The binder covered a largely helical surface of the bacterial flagellar protein FlaF, where a patch of hydrophobic side chains was bordered by charged residues and by loops. The binder was a nanobody (VHH) of 117 residues, numbered here sequentially along the chain rather than by an antibody scheme. All structures and effects on binding were predicted by computation, and none was measured in the laboratory.

Target sequence: MQEATDAYTKVGKITRTPRDLEASLLLKAASQLQSIKDNWGSESEKLEEALLYNRKLWTIFMSTITQADNPMPIDVKNNIASLGAFVLHQTLVVQNGPGTSDMLTSLISINRELAAGLHASAA

Starting binder sequence: EVQLVESGGGLVQPGGSLRLSCVGSGRTSDILSRGWYRQAPGQEPEFLARIIVDGDIEYADSVKGRFTISRDLAKSTVYLQMDYLKPEDTAVYYCNAELFLSGAEAWGQGTQVTVSS

Folding the sequences together gives this model.
Amino acid sequence: MQEATDAYTKVGKITRTPRDLEASLLLKAASQLQSIKDNWGSESEKLEEALLYNRKLWTIFMSTITQADNPMPIDVKNNIASLGAFVLHQTLVVQNGPGTSDMLTSLISINRELAAGLHASAA
Amino acid sequence: EVQLVESGGGLVQPGGSLRLSCVGSGRTSDILSRGWYRQAPGQEPEFLARIIVDGDIEYADSVKGRFTISRDLAKSTVYLQMDYLKPEDTAVYYCNAELFLSGAEAWGQGTQVTVSS
């Protein structure tokens, strides 16, 4: 049973695995937040959209790892769950009163670190 | 589970157009990407296009500029508009969905497209 699945993986023109796609989404979210952090006074209007993008992504991650048929190792699932709980909480804190640009730092670094882990497992 | 059903295939003359539809049902909230592939008899399957959950779109070089992928989120439907069709586009076209962080995929049963001079 190697028809469509083998085609997807063998076509070479699609070099990005699902883990590479997941990592790229995390990096896109991190890049949006980094730009706002670096341009705090001039890009604050973009903050809500960037937070929403990141929250939607992490909400999906949390939902997916709780599915009974998800094959990821339990220690990876627990780590993603812990990171996701923090990300969702920190997003709410920023939305209720952003204060300073430093509040974005942990969101950015968590996304970059998870993306790096996903790329490593894809290789 | 996600289930996918393609429609819109048929016979068309060279230079013509077709629009394929792929309706999804079931648990569609966890989808990482929706895409289109094709396979002609005796050929290896070929990636054509996909939409990633955030709206980014990727095309194979062989169809870029002729094929357009789009979606209707309310209907859980993905479309492939195929323009300037050539005899070499003759194949069974499949839609596909890949789920987040699981490696699981859903495939439709395919729809035949025949471009005949």

In the first trial, the Asp30→Trp/Asp54→Asn form of the binder was predicted to grip the target far less tightly than the starting design. Asp30, in CDR1, had only grazed the target around Thr64, whereas Asp54, in CDR2, had formed a salt bridge with target Lys28 and a hydrogen bond to target Tyr53. The variant could not be placed reliably, and the pairing left the responsible substitution unidentified.

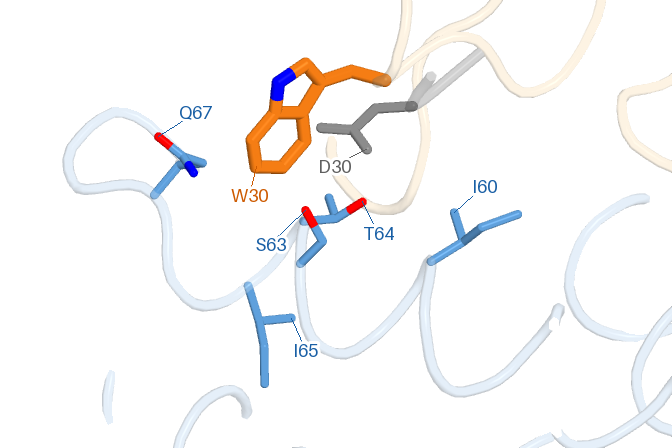
Asp30→Trp, with the old side chain in gray, the new one in orange, and target Ile60, Ser63, Thr64 and Gln67 in blue. Each close-up shows one of several predicted models, with close polar atoms joined by dashes; only those that persist from model to model count as bonds in the text.

Computationally, the binder carrying Phe100→Trp/Ser102→Thr bound very unfavorably compared with the starting design. In CDR3, Phe100 had rested among target Glu22, Leu25, Leu57, Ile60, Phe61 and Thr64, and Ser102 against target Pro71. No dependable complex emerged. The larger indole may have overfilled the hydrophobic patch, although the threonine could also have contributed.

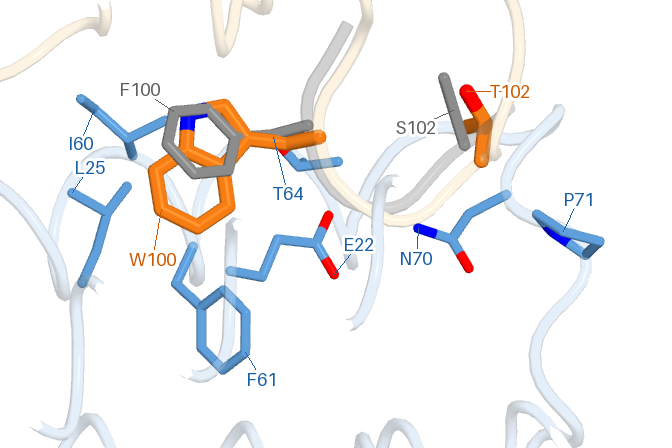
Phe100→Trp/Ser102→Thr, with target Leu25, Ile60, Phe61 and Pro71.

Carrying Asp54→Asn alone, the binder was severely impaired in predicted binding. Its position on the target again became uncertain. Asparagine resembles aspartate in size but lacks its charge, which suggested that the attraction to target Lys28 mattered. This substitution was sufficient to reproduce the first trial's loss, leaving the effect of binder Trp30 unknown.

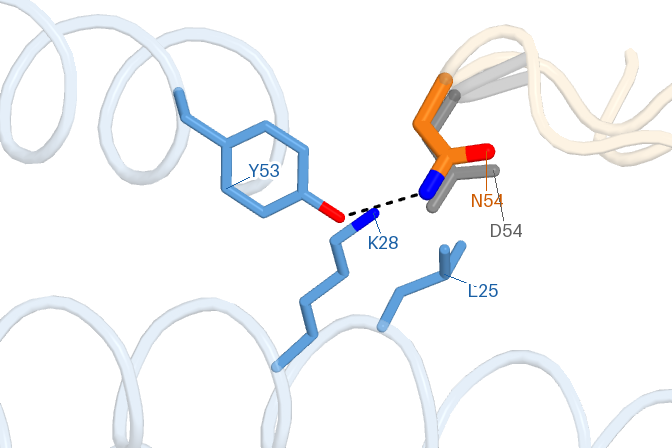
Asp54→Asn, with target Leu25, Lys28 and Tyr53.

The Arg50→Ser/Phe100→Leu change was roughly neutral for modelled binding and was not kept. In CDR2, Arg50 had lain against target Leu21, near the like charge of target Arg16; serine made no lasting contact. Leucine retained much of the phenylalanine's packing but lost target Leu25 and Leu57, while binder Asp30 gained a hydrogen bond to target Thr64. Relief of repulsion may have offset the lost packing.

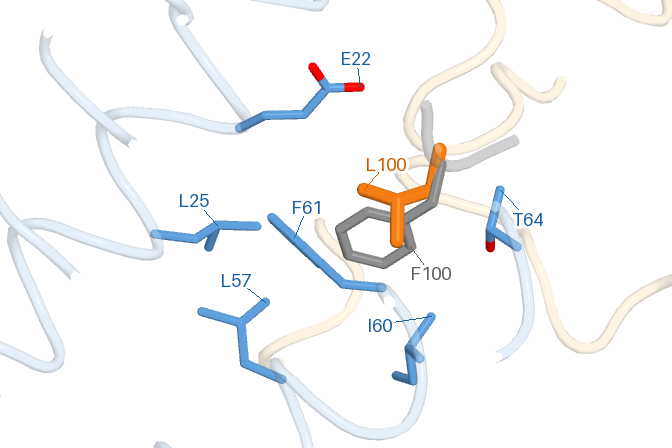
Phe100→Leu, with target Leu25, Leu57, Ile60 and Phe61.

For Leu32→Tyr, the computed consequence was much weaker binding. This CDR1 leucine had nestled against target Pro18, Leu21 and Glu22, and with tyrosine no trustworthy arrangement was found. The site probably suited the size and shape of leucine better than a long, polar-tipped ring.

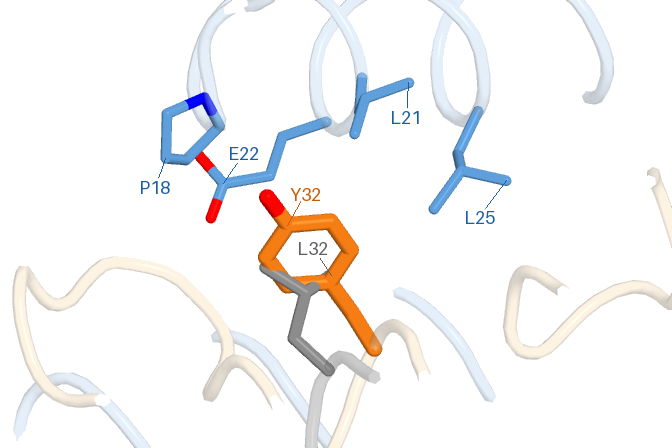
Leu32→Tyr, with target Pro18, Leu21, Glu22 and Leu25.

The next trial considered Arg27→Lys/Leu101→Ile, which worsened predicted binding. In CDR1, lysine lost the arginine's hydrogen bond to target Gln67. In CDR3, Leu101 had touched target Glu22, Phe61 and Met72, with backbone hydrogen bonds to Glu22 and Asn70. Isoleucine kept hydrophobic contact but bonded to target Arg19 instead of Asn70, perhaps because branching near the backbone shifted the loop.

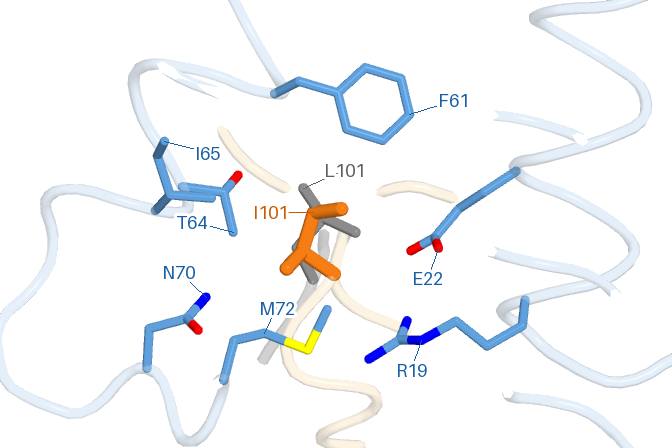
Leu101→Ile, with target Arg19, Glu22, Phe61, Asn70 and Met72.

The Arg27→Lys form was predicted to grip the target about as tightly as the starting design and was not adopted. Lysine still leaned on target Gln67 without the hydrogen bond. That bond therefore seemed dispensable, pointing to binder Ile101 as the likelier cause of the preceding loss.

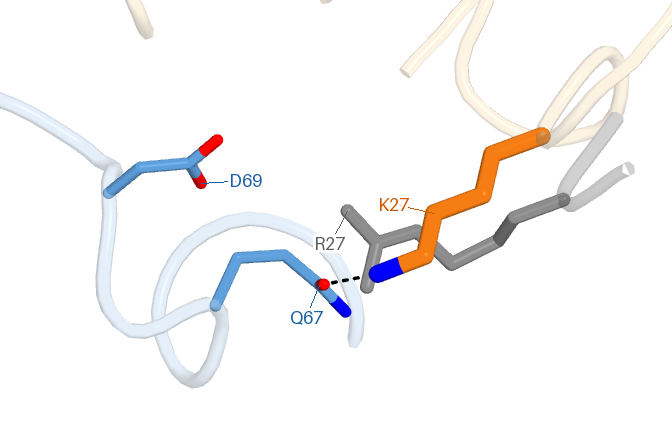
Arg27→Lys, with target Gln67 and Asp69.

Computationally, the binder carrying Leu99→Asn/Leu101→His bound unfavorably compared with the starting design, still the best design so far. Binder Leu99 had merely brushed target Glu22, whereas Leu101 had engaged the hydrophobic patch. A polar histidine plausibly suited that patch poorly, but the variant's placement was unreliable and the substitutions were not separated.

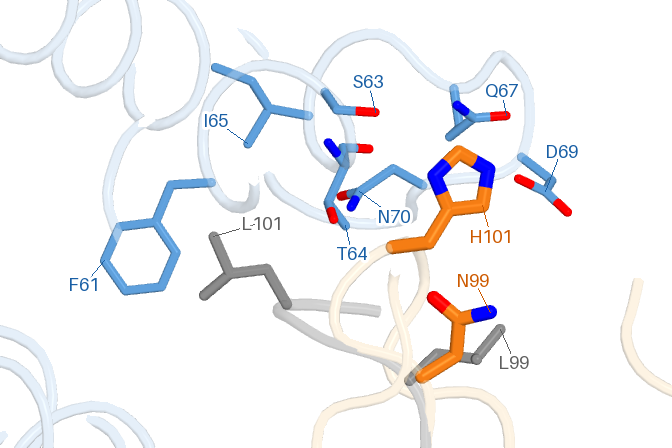
Leu99→Asn/Leu101→His laid onto the earlier design's pose, with target Phe61, Thr64, Ile65 and Asn70.

Carrying Ala104→Leu, the binder was improved in predicted binding and became the best design so far. The CDR3 alanine had made no persistent contact, while leucine reached Asp69 and Pro71 in a target loop, probably burying additional surface. Elsewhere, binder Asp30 settled against target Thr64, and binder Leu101 exchanged target Met72 for Leu118.

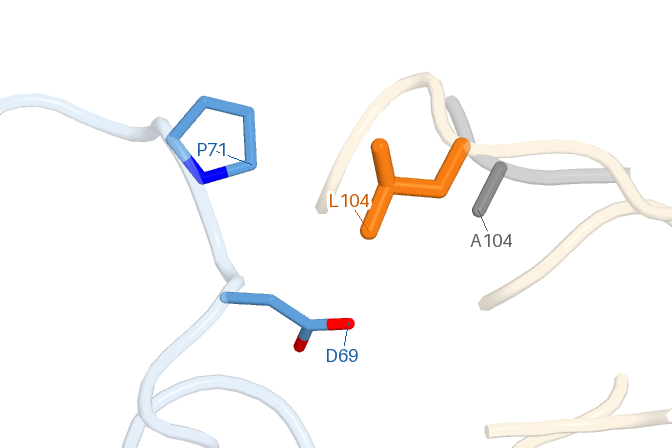
Ala104→Leu, with target Asp69 and Pro71.

The Asp54→Glu/Asp56→Glu change helped modelled binding and was carried forward with Leu104. Binder Glu54 kept the salt bridge to target Lys28, added packing against it, and hydrogen-bonded to target Tyr53. Binder Asp56 had lacked a stable partner in the preceding best design, but Glu56 formed a salt bridge with target Arg16. Longer acidic side chains may have reached these basic residues more easily, though neither could be credited individually.

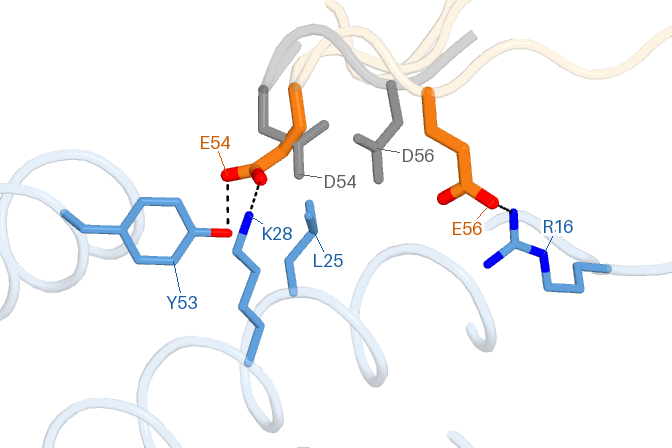
Asp54→Glu/Asp56→Glu, with target Arg16, Leu25, Lys28 and Tyr53.

With Glu54→Ser, the predicted consequence was weaker binding than in the best design so far. The short, neutral serine lost target Lys28 and Tyr53 and scarcely reached Leu25. Like the earlier asparagine, it suggested that this position needed a negative charge.

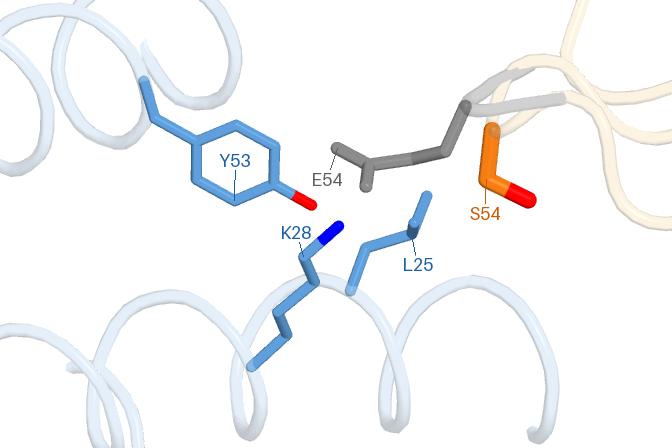
Glu54→Ser, with target Leu25, Lys28 and Tyr53.

Another trial considered Asp30→Gln/Leu32→Ile, which greatly worsened computed binding. Binder Asp30 had by then been hydrogen-bonded to target Ser63, and Leu32 had still occupied its site beside target Pro18, Leu21 and Glu22. The variant yielded no convincing complex. Even an isomer of leucine may have fitted poorly there, although the glutamine could not be excluded as the cause.

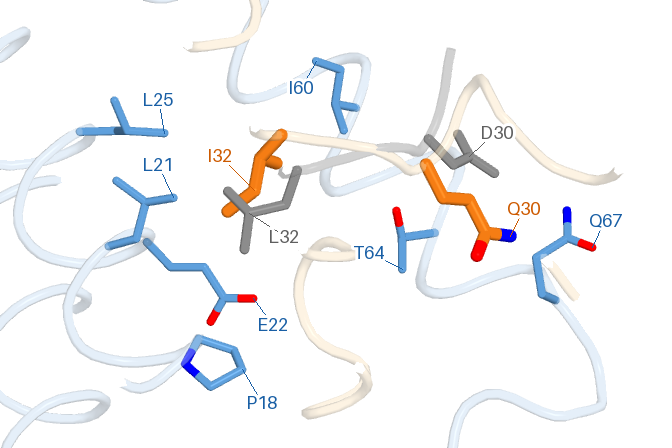
Asp30→Gln/Leu32→Ile, with target Pro18, Leu21, Glu22, Thr64 and Gln67.

The Leu32→Arg/Val53→Trp form was predicted to grip the target far less tightly. Arginine kept the leucine's neighbors and added a salt bridge with target Glu22. In CDR2, where valine had only skimmed target Leu25, tryptophan spread across target Leu25, Tyr53, Lys56, Leu57 and Ile60. However, binder Arg50 lost a hydrogen bond to the backbone of target Arg16, and binder Glu54 lost packing against target Leu25 and Lys28. The bulkier pair may thus have gained contacts by displacing others.

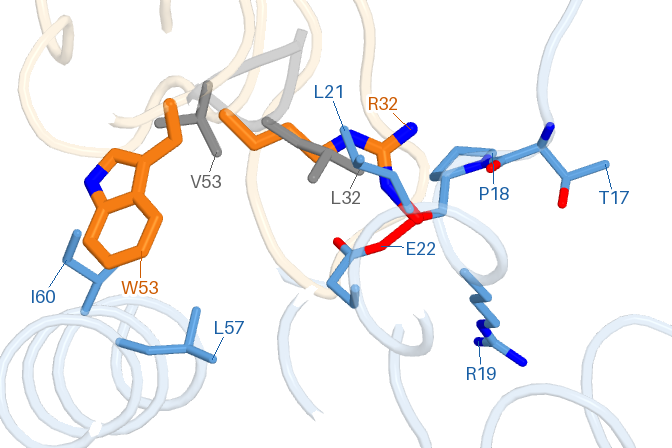
Leu32→Arg/Val53→Trp, with target Pro18, Leu21, Glu22, Leu57 and Ile60.

Computationally, the binder carrying Val53→Tyr bound favorably compared with the best design so far, and replaced it. The new binder tyrosine lay against target Leu25 and Ile60, probably covering hydrophobic surface that valine had been too short to bury. An aromatic ring was therefore acceptable here, so the preceding loss may have reflected either Arg32 or the greater bulk of tryptophan.

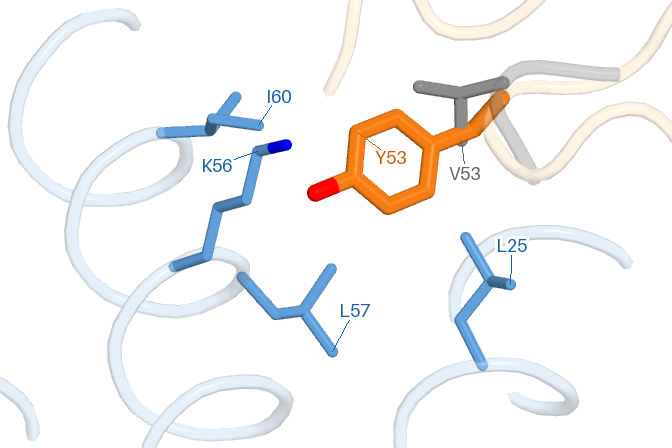
Binder Val53→Tyr, with target Leu25, Lys56, Leu57 and Ile60.

Carrying Leu101→Tyr, the binder was strongly impaired in predicted binding. Tyrosine preserved the backbone hydrogen bonds to target Glu22 and Asn70, still touched Phe61, Ile80 and Leu118, and added Met72 and Val76. It lost contact with target Thr64, however, and binder Phe100 lost its backbone hydrogen bond to that residue. The ring may have distorted CDR3, but the contacts did not fully explain so large a loss.

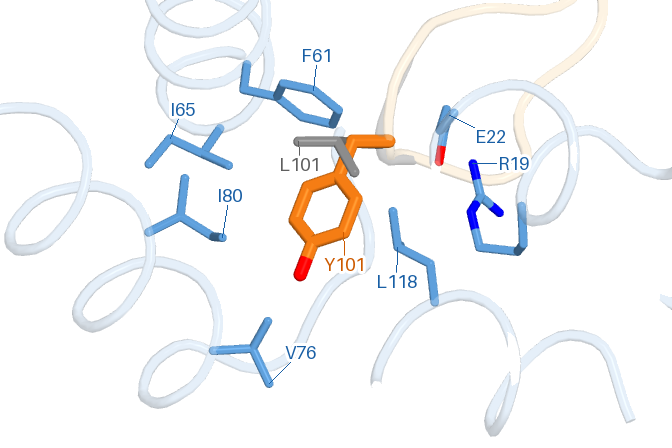
Leu101→Tyr, with target Glu22, Phe61, Val76, Ile80 and Leu118.

The Glu58→Asp change was about neutral for modelled binding, and glutamate was retained. Both acids formed a salt bridge from CDR2 to target Arg16, which suggested that side-chain length mattered little here.

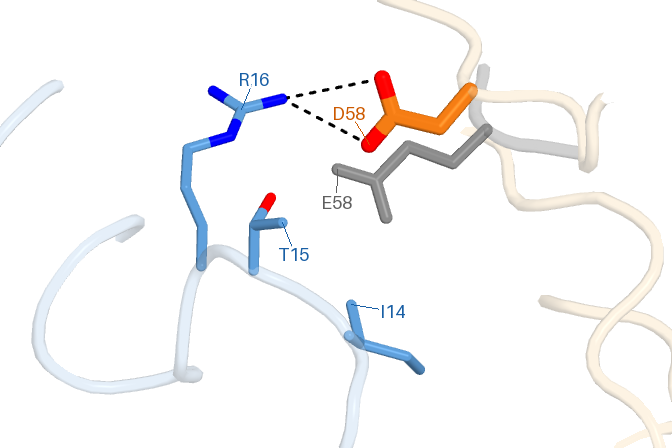
Glu58→Asp, with target Ile14, Thr15 and Arg16.

For Asp30→Leu/Glu54→Asp, the computed consequence was improved binding, and both substitutions were kept. Binder Leu30 gave up the hydrogen bond to target Ser63 and rested against Thr64 and Gln67. The restored Asp54 lost contact with target Tyr53 but kept the Lys28 salt bridge. Nonpolar packing at position 30 was a plausible source of the gain, though it was not tested alone.

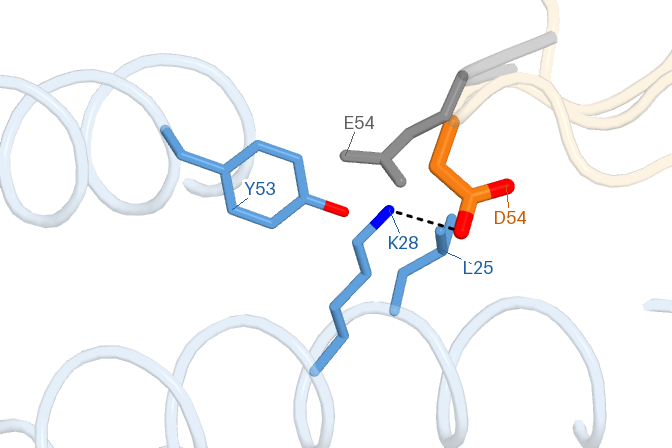
Glu54→Asp, with target Leu25, Lys28 and Tyr53.

This variant was the best design overall. It differed from the start by Asp30→Leu/Val53→Tyr/Asp56→Glu/Ala104→Leu and was predicted to bind far better, with a confidently modelled interface.

Final binder sequence: EVQLVESGGGLVQPGGSLRLSCVGSGRTSLILSRGWYRQAPGQEPEFLARIIYDGEIEYADSVKGRFTISRDLAKSTVYLQMDYLKPEDTAVYYCNAELFLSGLEAWGQGTQVTVSS

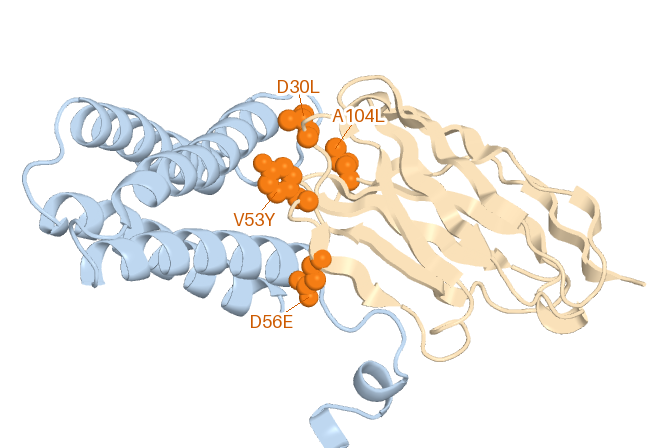
The final complex, with the target in pale blue, the binder in pale orange, and side chains that differ from the start as orange spheres.

Taken together, the predictions favored a binder with a closely fitted hydrophobic center: Leu32 against target Pro18 and Leu21, and Phe100 and Leu101 around target Phe61. They rewarded extending that center with Tyr53 over target Leu25 and Ile60 and Leu104 against target Pro71, and possibly with Leu30 beside target Thr64. In CDR2 they favored an acid of either length at position 54, facing target Lys28, while acids at positions 56 and 58 paired with target Arg16. They argued against neutralizing position 54 or replacing Leu32 or Leu101, particularly with tyrosine, and less certainly against tryptophan at position 100. Added bulk appeared most useful where a small side chain had left target surface uncovered, and costly where the fit was already close.